The binder covers a surface of a Zymomonas copper ion binding protein formed by two helices and their adjoining loops. It is a 118-residue nanobody, numbered sequentially rather than by an antibody scheme. All structures and effects on binding described here are computed, not measured.

Target sequence: MTRLIIQVDGMHCEHCVKAIENGLGQLDGITEVKVSLKNKAVTVDYSAEKITEEAIRKEIEDLGYEVQG

Starting nanobody: QVQLVESGGGLVQAGGSLRLSCAASGFTDRIAIMAWFRRAPGKEREFVAAIIVSSDFAFYTDSVKGRFTISRDHAKNTVSLQMNSLRPEDTAVYYCATRVKGVPDDYWGQGTRVTVSA

Predicted structure:
Amino acid sequence: MTRLIIQVDGMHCEHCVKAIENGLGQLDGITEVKVSLKNKAVTVDYSAEKITEEAIRKEIEDLGYEVQG
Amino acid sequence: QVQLVESGGGLVQAGGSLRLSCAASGFTDRIAIMAWFRRAPGKEREFVAAIIVSSDFAFYTDSVKGRFTISRDHAKNTVSLQMNSLRPEDTAVYYCATRVKGVPDDYWGQGTRVTVSA
């Protein structure tokens, strides 16, 4: 199990949190998703054998948010 | 820019149904999320439902789950909210909102009023 913390811009409101949590949470290999509006960060616990860090970053961008690193 | 126009609001008795519609125009090919929010008199605006455009995955606030259904047409320019088993506490102005890729702020419609009488 691997933990990834991603800095994300554009998260300004309640549906941003729910969109990211639900959008990532439905991907195979994701164990837990936590969004911090205060820290502008998304924390993801995942199985590296099922999903890559790059796929997680891409999903956040496909939801309309900007990944910073 | 994206412009959003809501329609379908009105007066309905408790237990009844309404279907809200939101038409999007402008730069609609970059819309990532389409959503509904509502504001009851004297309260803060609250999330109701959203649909993720890339996957058609829909999600809802707990109080409406099982009663409301969000959907998109195939053209990606219209989102609907089917509201069943309406209750007086669903009375609010309902707003359509979108998240657009590359734009930091969401776009909002002017709202459509829904009144549910006992």

Each design mutates the parent, the best nanobody so far. Residues belong to the binder unless identified as the target's.

Design 1 is S54R+F57R+P104K. In CDR2, S54 has no steady contact and F57 lies against target N22 and Q26; in CDR3, the P104 backbone hydrogen-bonds to target H12. Predicted affinity increases, and this becomes the parent. In a shifted pose, R57 forms a salt bridge with target E59, hydrogen-bonds to the target G23 backbone and touches target L27. R54 pairs with target D62, though near the positive target K58, while K104 only grazes target H12. Complementing the acidic helix probably helps, although no mutation is isolated.

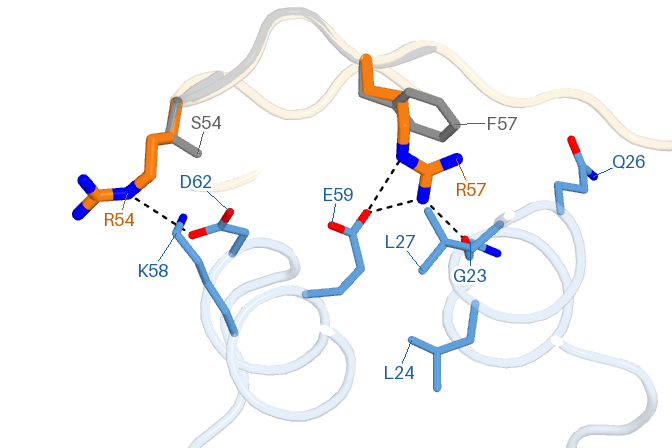
F57R and S54R near target G23, E59 and D62, with the old binder laid onto the new pose (old side chains gray, new orange, target blue). Only one of the repeated predictions is pictured each time, with dashes for its possible hydrogen bonds; the description keeps to bonds found in a majority of the models.

Design 2, A32L+R54K+R99S, alters CDR1's A32, which skims target D62 to G64; R54, paired with target D62; and CDR3's R99, which hydrogen-bonds to the target backbone at G10 and G64. Predicted binding is greatly reduced. The model cannot place the nanobody reliably, so crowding at 32 and lost bonds at 99 remain conjectures.

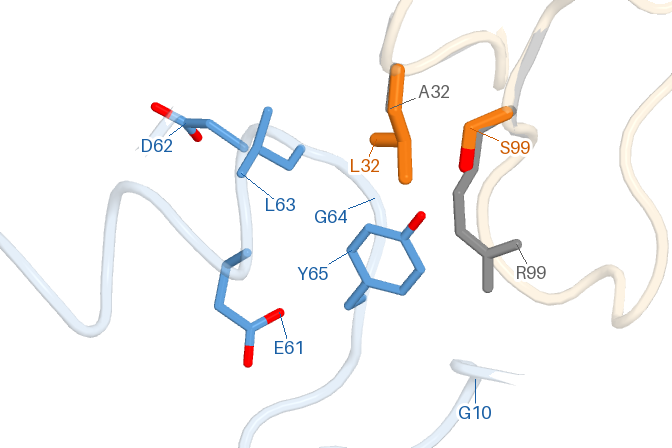
R99S and A32L laid onto the parent's pose, near target G10, L63 and G64.

In design 3, I33T+R99K, CDR1's I33 starts against target L63, and R99 against target G10, G64 and Y65. The pair is predicted to be advantageous and is carried forward. T33 hydrogen-bonds to the target L63 backbone, while K99 keeps the bond to target G10 and the contact with target G64 and Y65. A small hydroxyl side chain may suit this exposed backbone, but either mutation could be responsible.

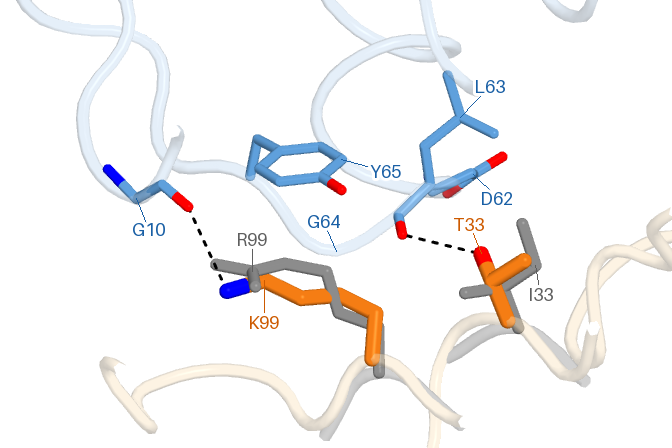
R99K and I33T beside target G10, L63, G64 and Y65.

Design 4, A32N+T33Y+F59H, changes the lightly engaged A32, the T33 bonded to target L63, and CDR2's F59, which rests on target A19, N22, G23 and L63. By the model, it is much less likely to bind. No dependable pose emerges; tyrosine may be too large at 33, or histidine too polar at 59.

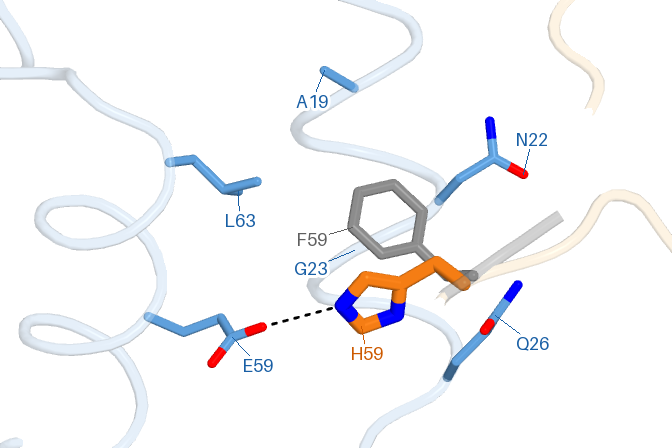
F59H among target A19, N22, G23 and L63.

Design 5 makes only R57K, at the residue spanning target G23, L27 and E59. Predicted affinity decreases sharply. Lysine retains the salt bridge with target E59 but loses the backbone bond and the packing. Charge alone therefore seems insufficient: arginine's broad guanidinium group can engage several partners at once.

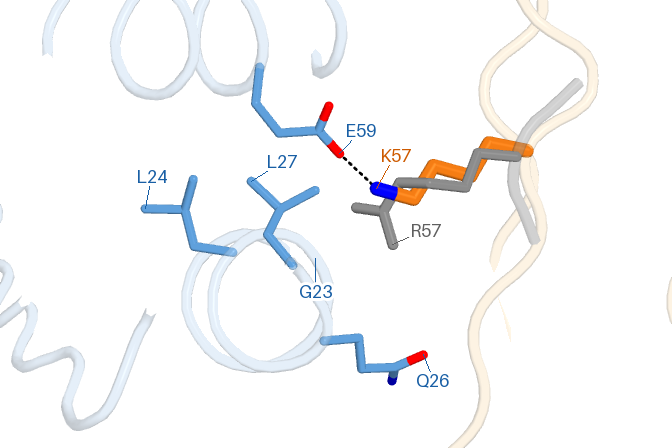
R57K with target G23, L27 and E59.

Design 6, R57F+F59R, exchanges the arginine paired with target E59 and the phenylalanine lying over target G23 and L63. The swap is predicted to be very damaging. The binder's position becomes uncertain, plausibly because the salt bridge is removed and a charge lands on a largely nonpolar patch.

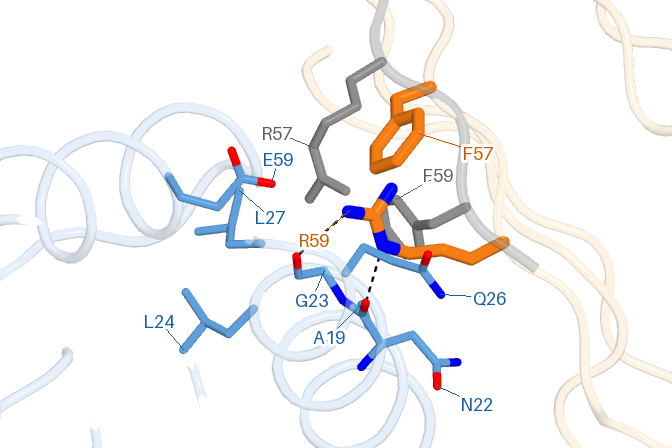
F59R and R57F near target A19, G23 and E59.

Design 7 combines I52F+R54D+R57L in CDR2, where I52 touches target D62 and L63 and the arginines pair with target D62 and E59. Predicted binding is severely reduced, with no reliable pose. Replacing both positive residues, one with an acid, probably mismatches the acidic helix; the effect of I52F cannot be separated.

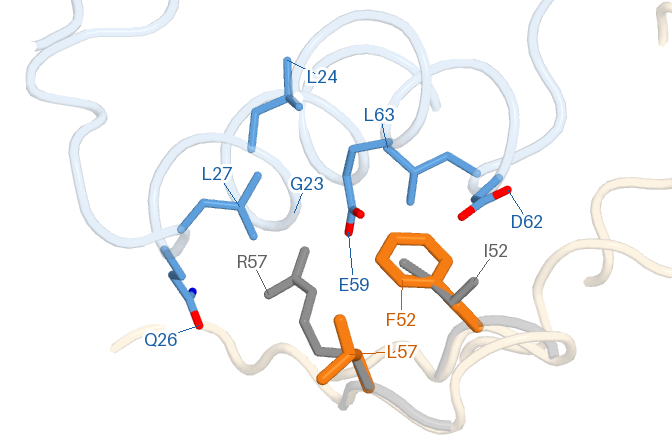
I52F and R57L laid onto the parent's pose, near target E59, D62 and L63.

Design 8, A32I+F59S, enlarges the alanine bordering target D62 to G64 and removes the ring covering target A19, N22, G23 and L63. This is predicted to be very harmful. The model settles on no clear arrangement, perhaps through lost packing at 59 or crowding at 32.

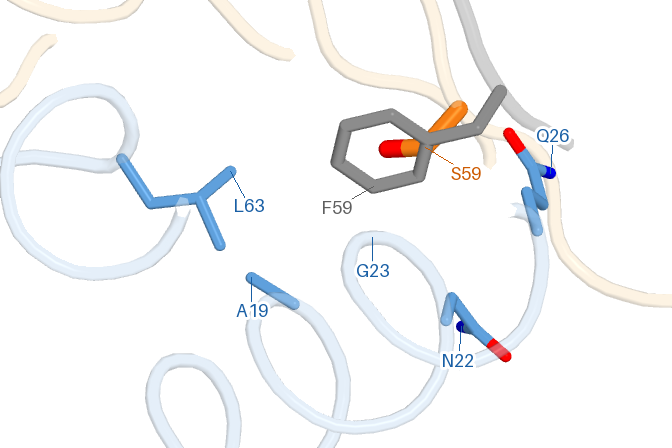
F59S facing target A19, N22, G23 and L63.

With R57Y+F59Y, design 9 replaces the partner of target E59 and the ring over target G23 and L63. A large decrease in predicted affinity follows. The pose shifts: Y57 hydrogen-bonds to target N22, Y59 lies on target K18 and A19, and T33 loses its backbone bond. R54 picks up target E59, apparently without making up for R57.

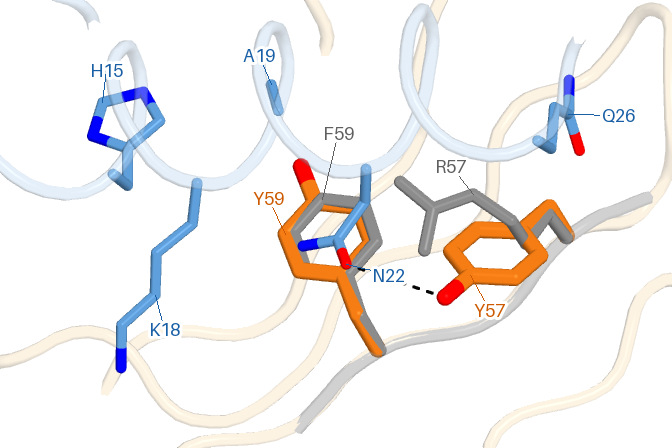
F59Y and R57Y near target K18, A19, N22 and Q26, with the old binder laid onto the new pose.

Design 10 introduces R57H where arginine meets target G23, L27 and E59. The model rates it far less likely to bind. Histidine keeps just a hydrogen bond to target E59; shorter and mostly neutral, it probably cannot link the helices.

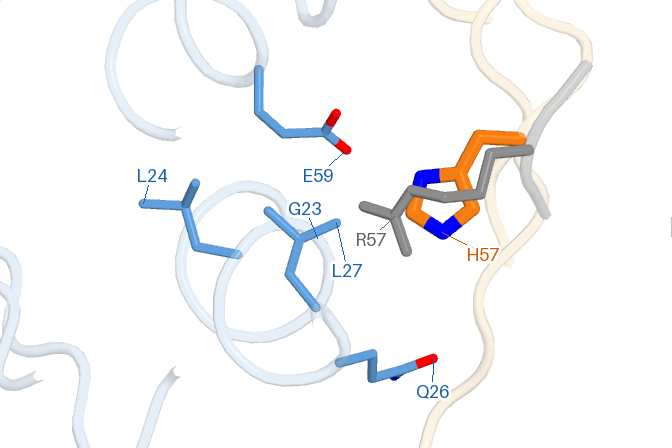
R57H beside target G23, L27 and E59.

Design 11, A32Y+F59W+K99Y, puts large aromatics at A32 near target L63, F59 over target A19 and G23, and K99, bonded to target G10. Predicted binding is much reduced. All make contact: Y32 with target L63 and G64, W59 with target N22, G23, Q26 and L63, and Y99 with target G64 and Y65. The added bulk may not repay the lost backbone bond at 99.

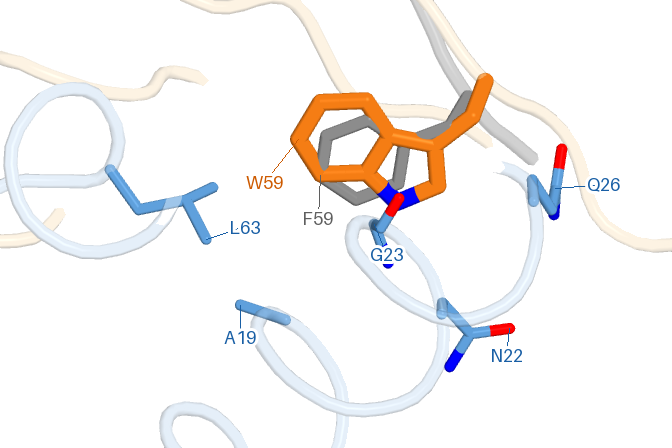
F59W against target N22, G23, Q26 and L63.

Design 12 makes D106F in CDR3, where the aspartate hydrogen-bonds to target H15. The mutation is predicted to be helpful and joins the parent. F106 lies against target H15 and C16, and neighboring D105 gains a hydrogen bond to target H12. Covering this histidine and cysteine with a ring appears worth more than the original polar contact.

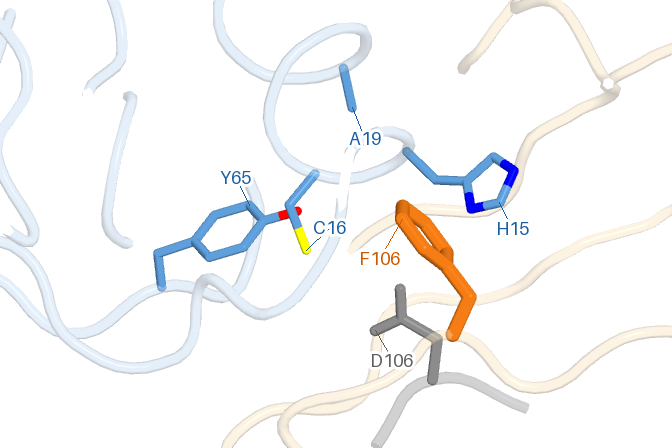
D106F with target H15, C16, A19 and Y65.

Design 13, R57S+F106L, shortens the arginine reaching target E59 and replaces the ring on target H15 and C16. Predicted affinity decreases steeply. S57 has no lasting contact, and L106 retains only target C16. Given the earlier single mutations at 57, losing arginine could suffice to explain this.

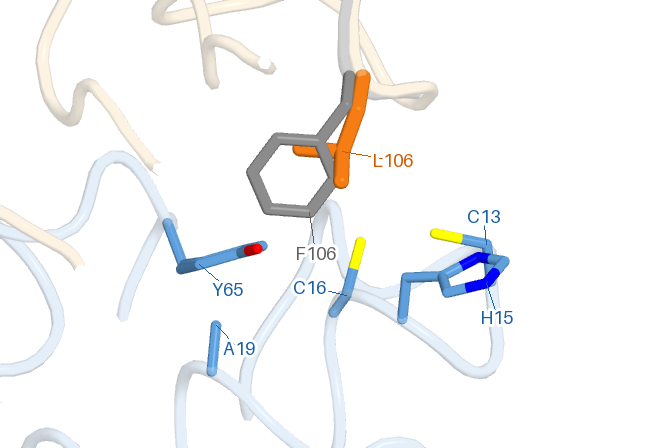
F106L near target C13, H15 and C16.

Design 14 carries R57N alone, again at the contact with target G23, L27 and E59. It is predicted to be highly damaging. Asparagine seems too short to hold any of these partners, and R54 also loses its packing against target D62.

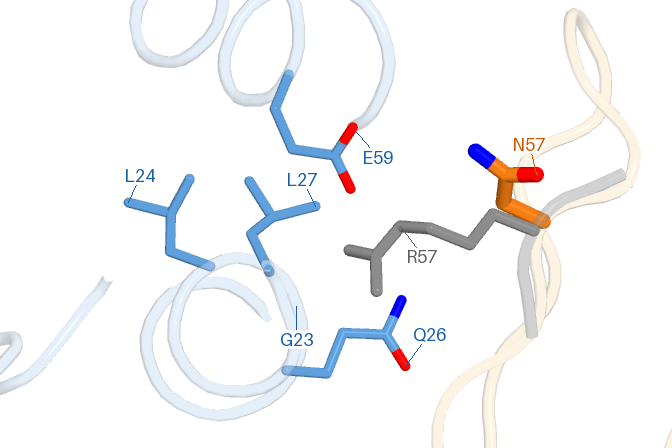
R57N opposite target G23, L27 and E59.

Design 15 is A32I+R54Y+K99E. In the parent, A32 skims target L63, R54 pairs with target D62, and K99 now hydrogen-bonds to the target G64 backbone. Binding becomes far less likely by the model, which finds no convincing pose. One possible cause is that glutamate cannot donate a hydrogen bond to a backbone carbonyl.

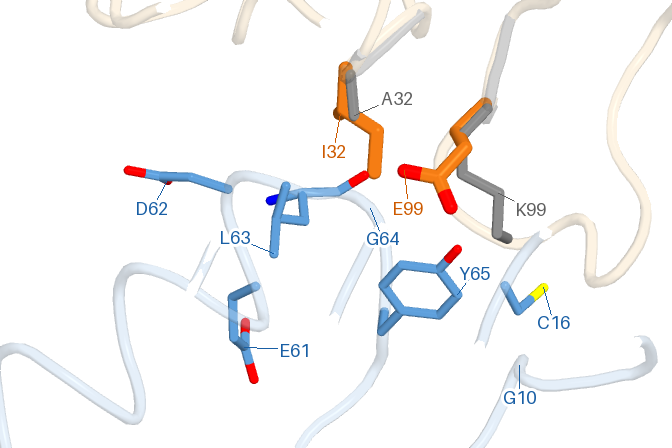
K99E and A32I laid onto the parent's pose, near target L63, G64 and Y65.

Design 16 applies R54K to the arginine between target D62 and K58. Predicted binding is essentially unchanged, and the parent is retained. K54 only brushes target D62, suggesting that this salt bridge contributes little, perhaps because the nearby positive charge offsets it.

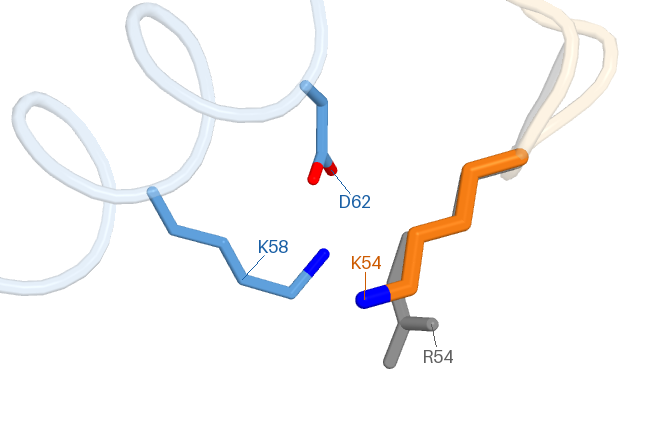
R54K with target K58 and D62.

Design 17, A32K+K99L, changes the alanine skimming target G64 and the lysine bonded to that residue's backbone. Predicted affinity decreases. K32 touches target G64, and L99 preserves packing against target G64 and Y65 without the hydrogen bond. D105 also leaves target H12, so lost polar contacts may be responsible.

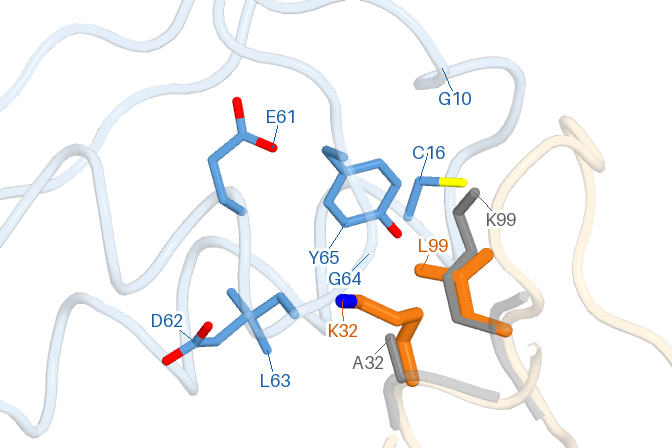
K99L and A32K near target G10, G64 and Y65.

Design 18, R57N+K101R+F106D, alters the partner of target E59, a CDR3 lysine grazing target E61 and G64, and the ring on target H15 and C16. The combination is predicted to be very harmful. R101 gains a hydrogen bond to the target E61 backbone, but N57 disengages, D106 makes only glancing contact and D105 loses target H12. These losses probably outweigh the new bond.

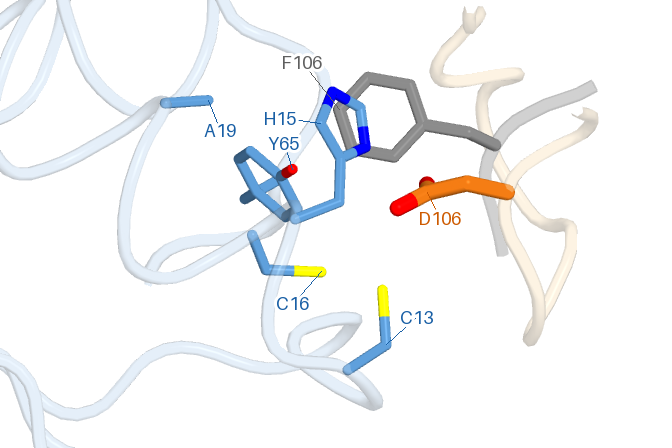
F106D beside target C13, H15 and C16.

The best nanobody overall is design 12, carrying I33T+S54R+F57R+R99K+P104K+D106F. Its predicted binding is greatly improved over the start, and its interface is modelled with confidence.

Final nanobody: QVQLVESGGGLVQAGGSLRLSCAASGFTDRIATMAWFRRAPGKEREFVAAIIVRSDRAFYTDSVKGRFTISRDHAKNTVSLQMNSLRPEDTAVYYCATKVKGVKDFYWGQGTRVTVSA

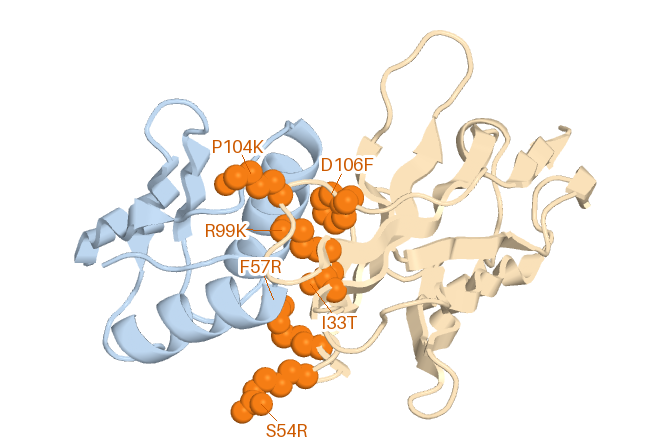
The final complex, with the target pale blue, the binder pale orange and side chains that differ from the start as orange spheres.

Against this target, the predictions most clearly favor arginine at 57, joining target E59 to target G23 and L27; lysine, histidine and asparagine each fall far short. They also favor phenylalanine over aspartate at 106, covering target H15 and C16, while framework F37, R45 and W108 surround the same histidine. Position 54 accepts arginine or lysine.

Evidence from combined mutations is less direct, but supports phenylalanine at 59 between the helices, small residues at 32 and 33, and a positive hydrogen-bond donor at 99 beside the target backbone. I52 against target L63 and K104 paired with target D9 also line the final interface, though neither is tested alone. The predictions argue against replacing R57 and, more tentatively, against bulk at 32 or 33 and acidic residues at 54 or 99.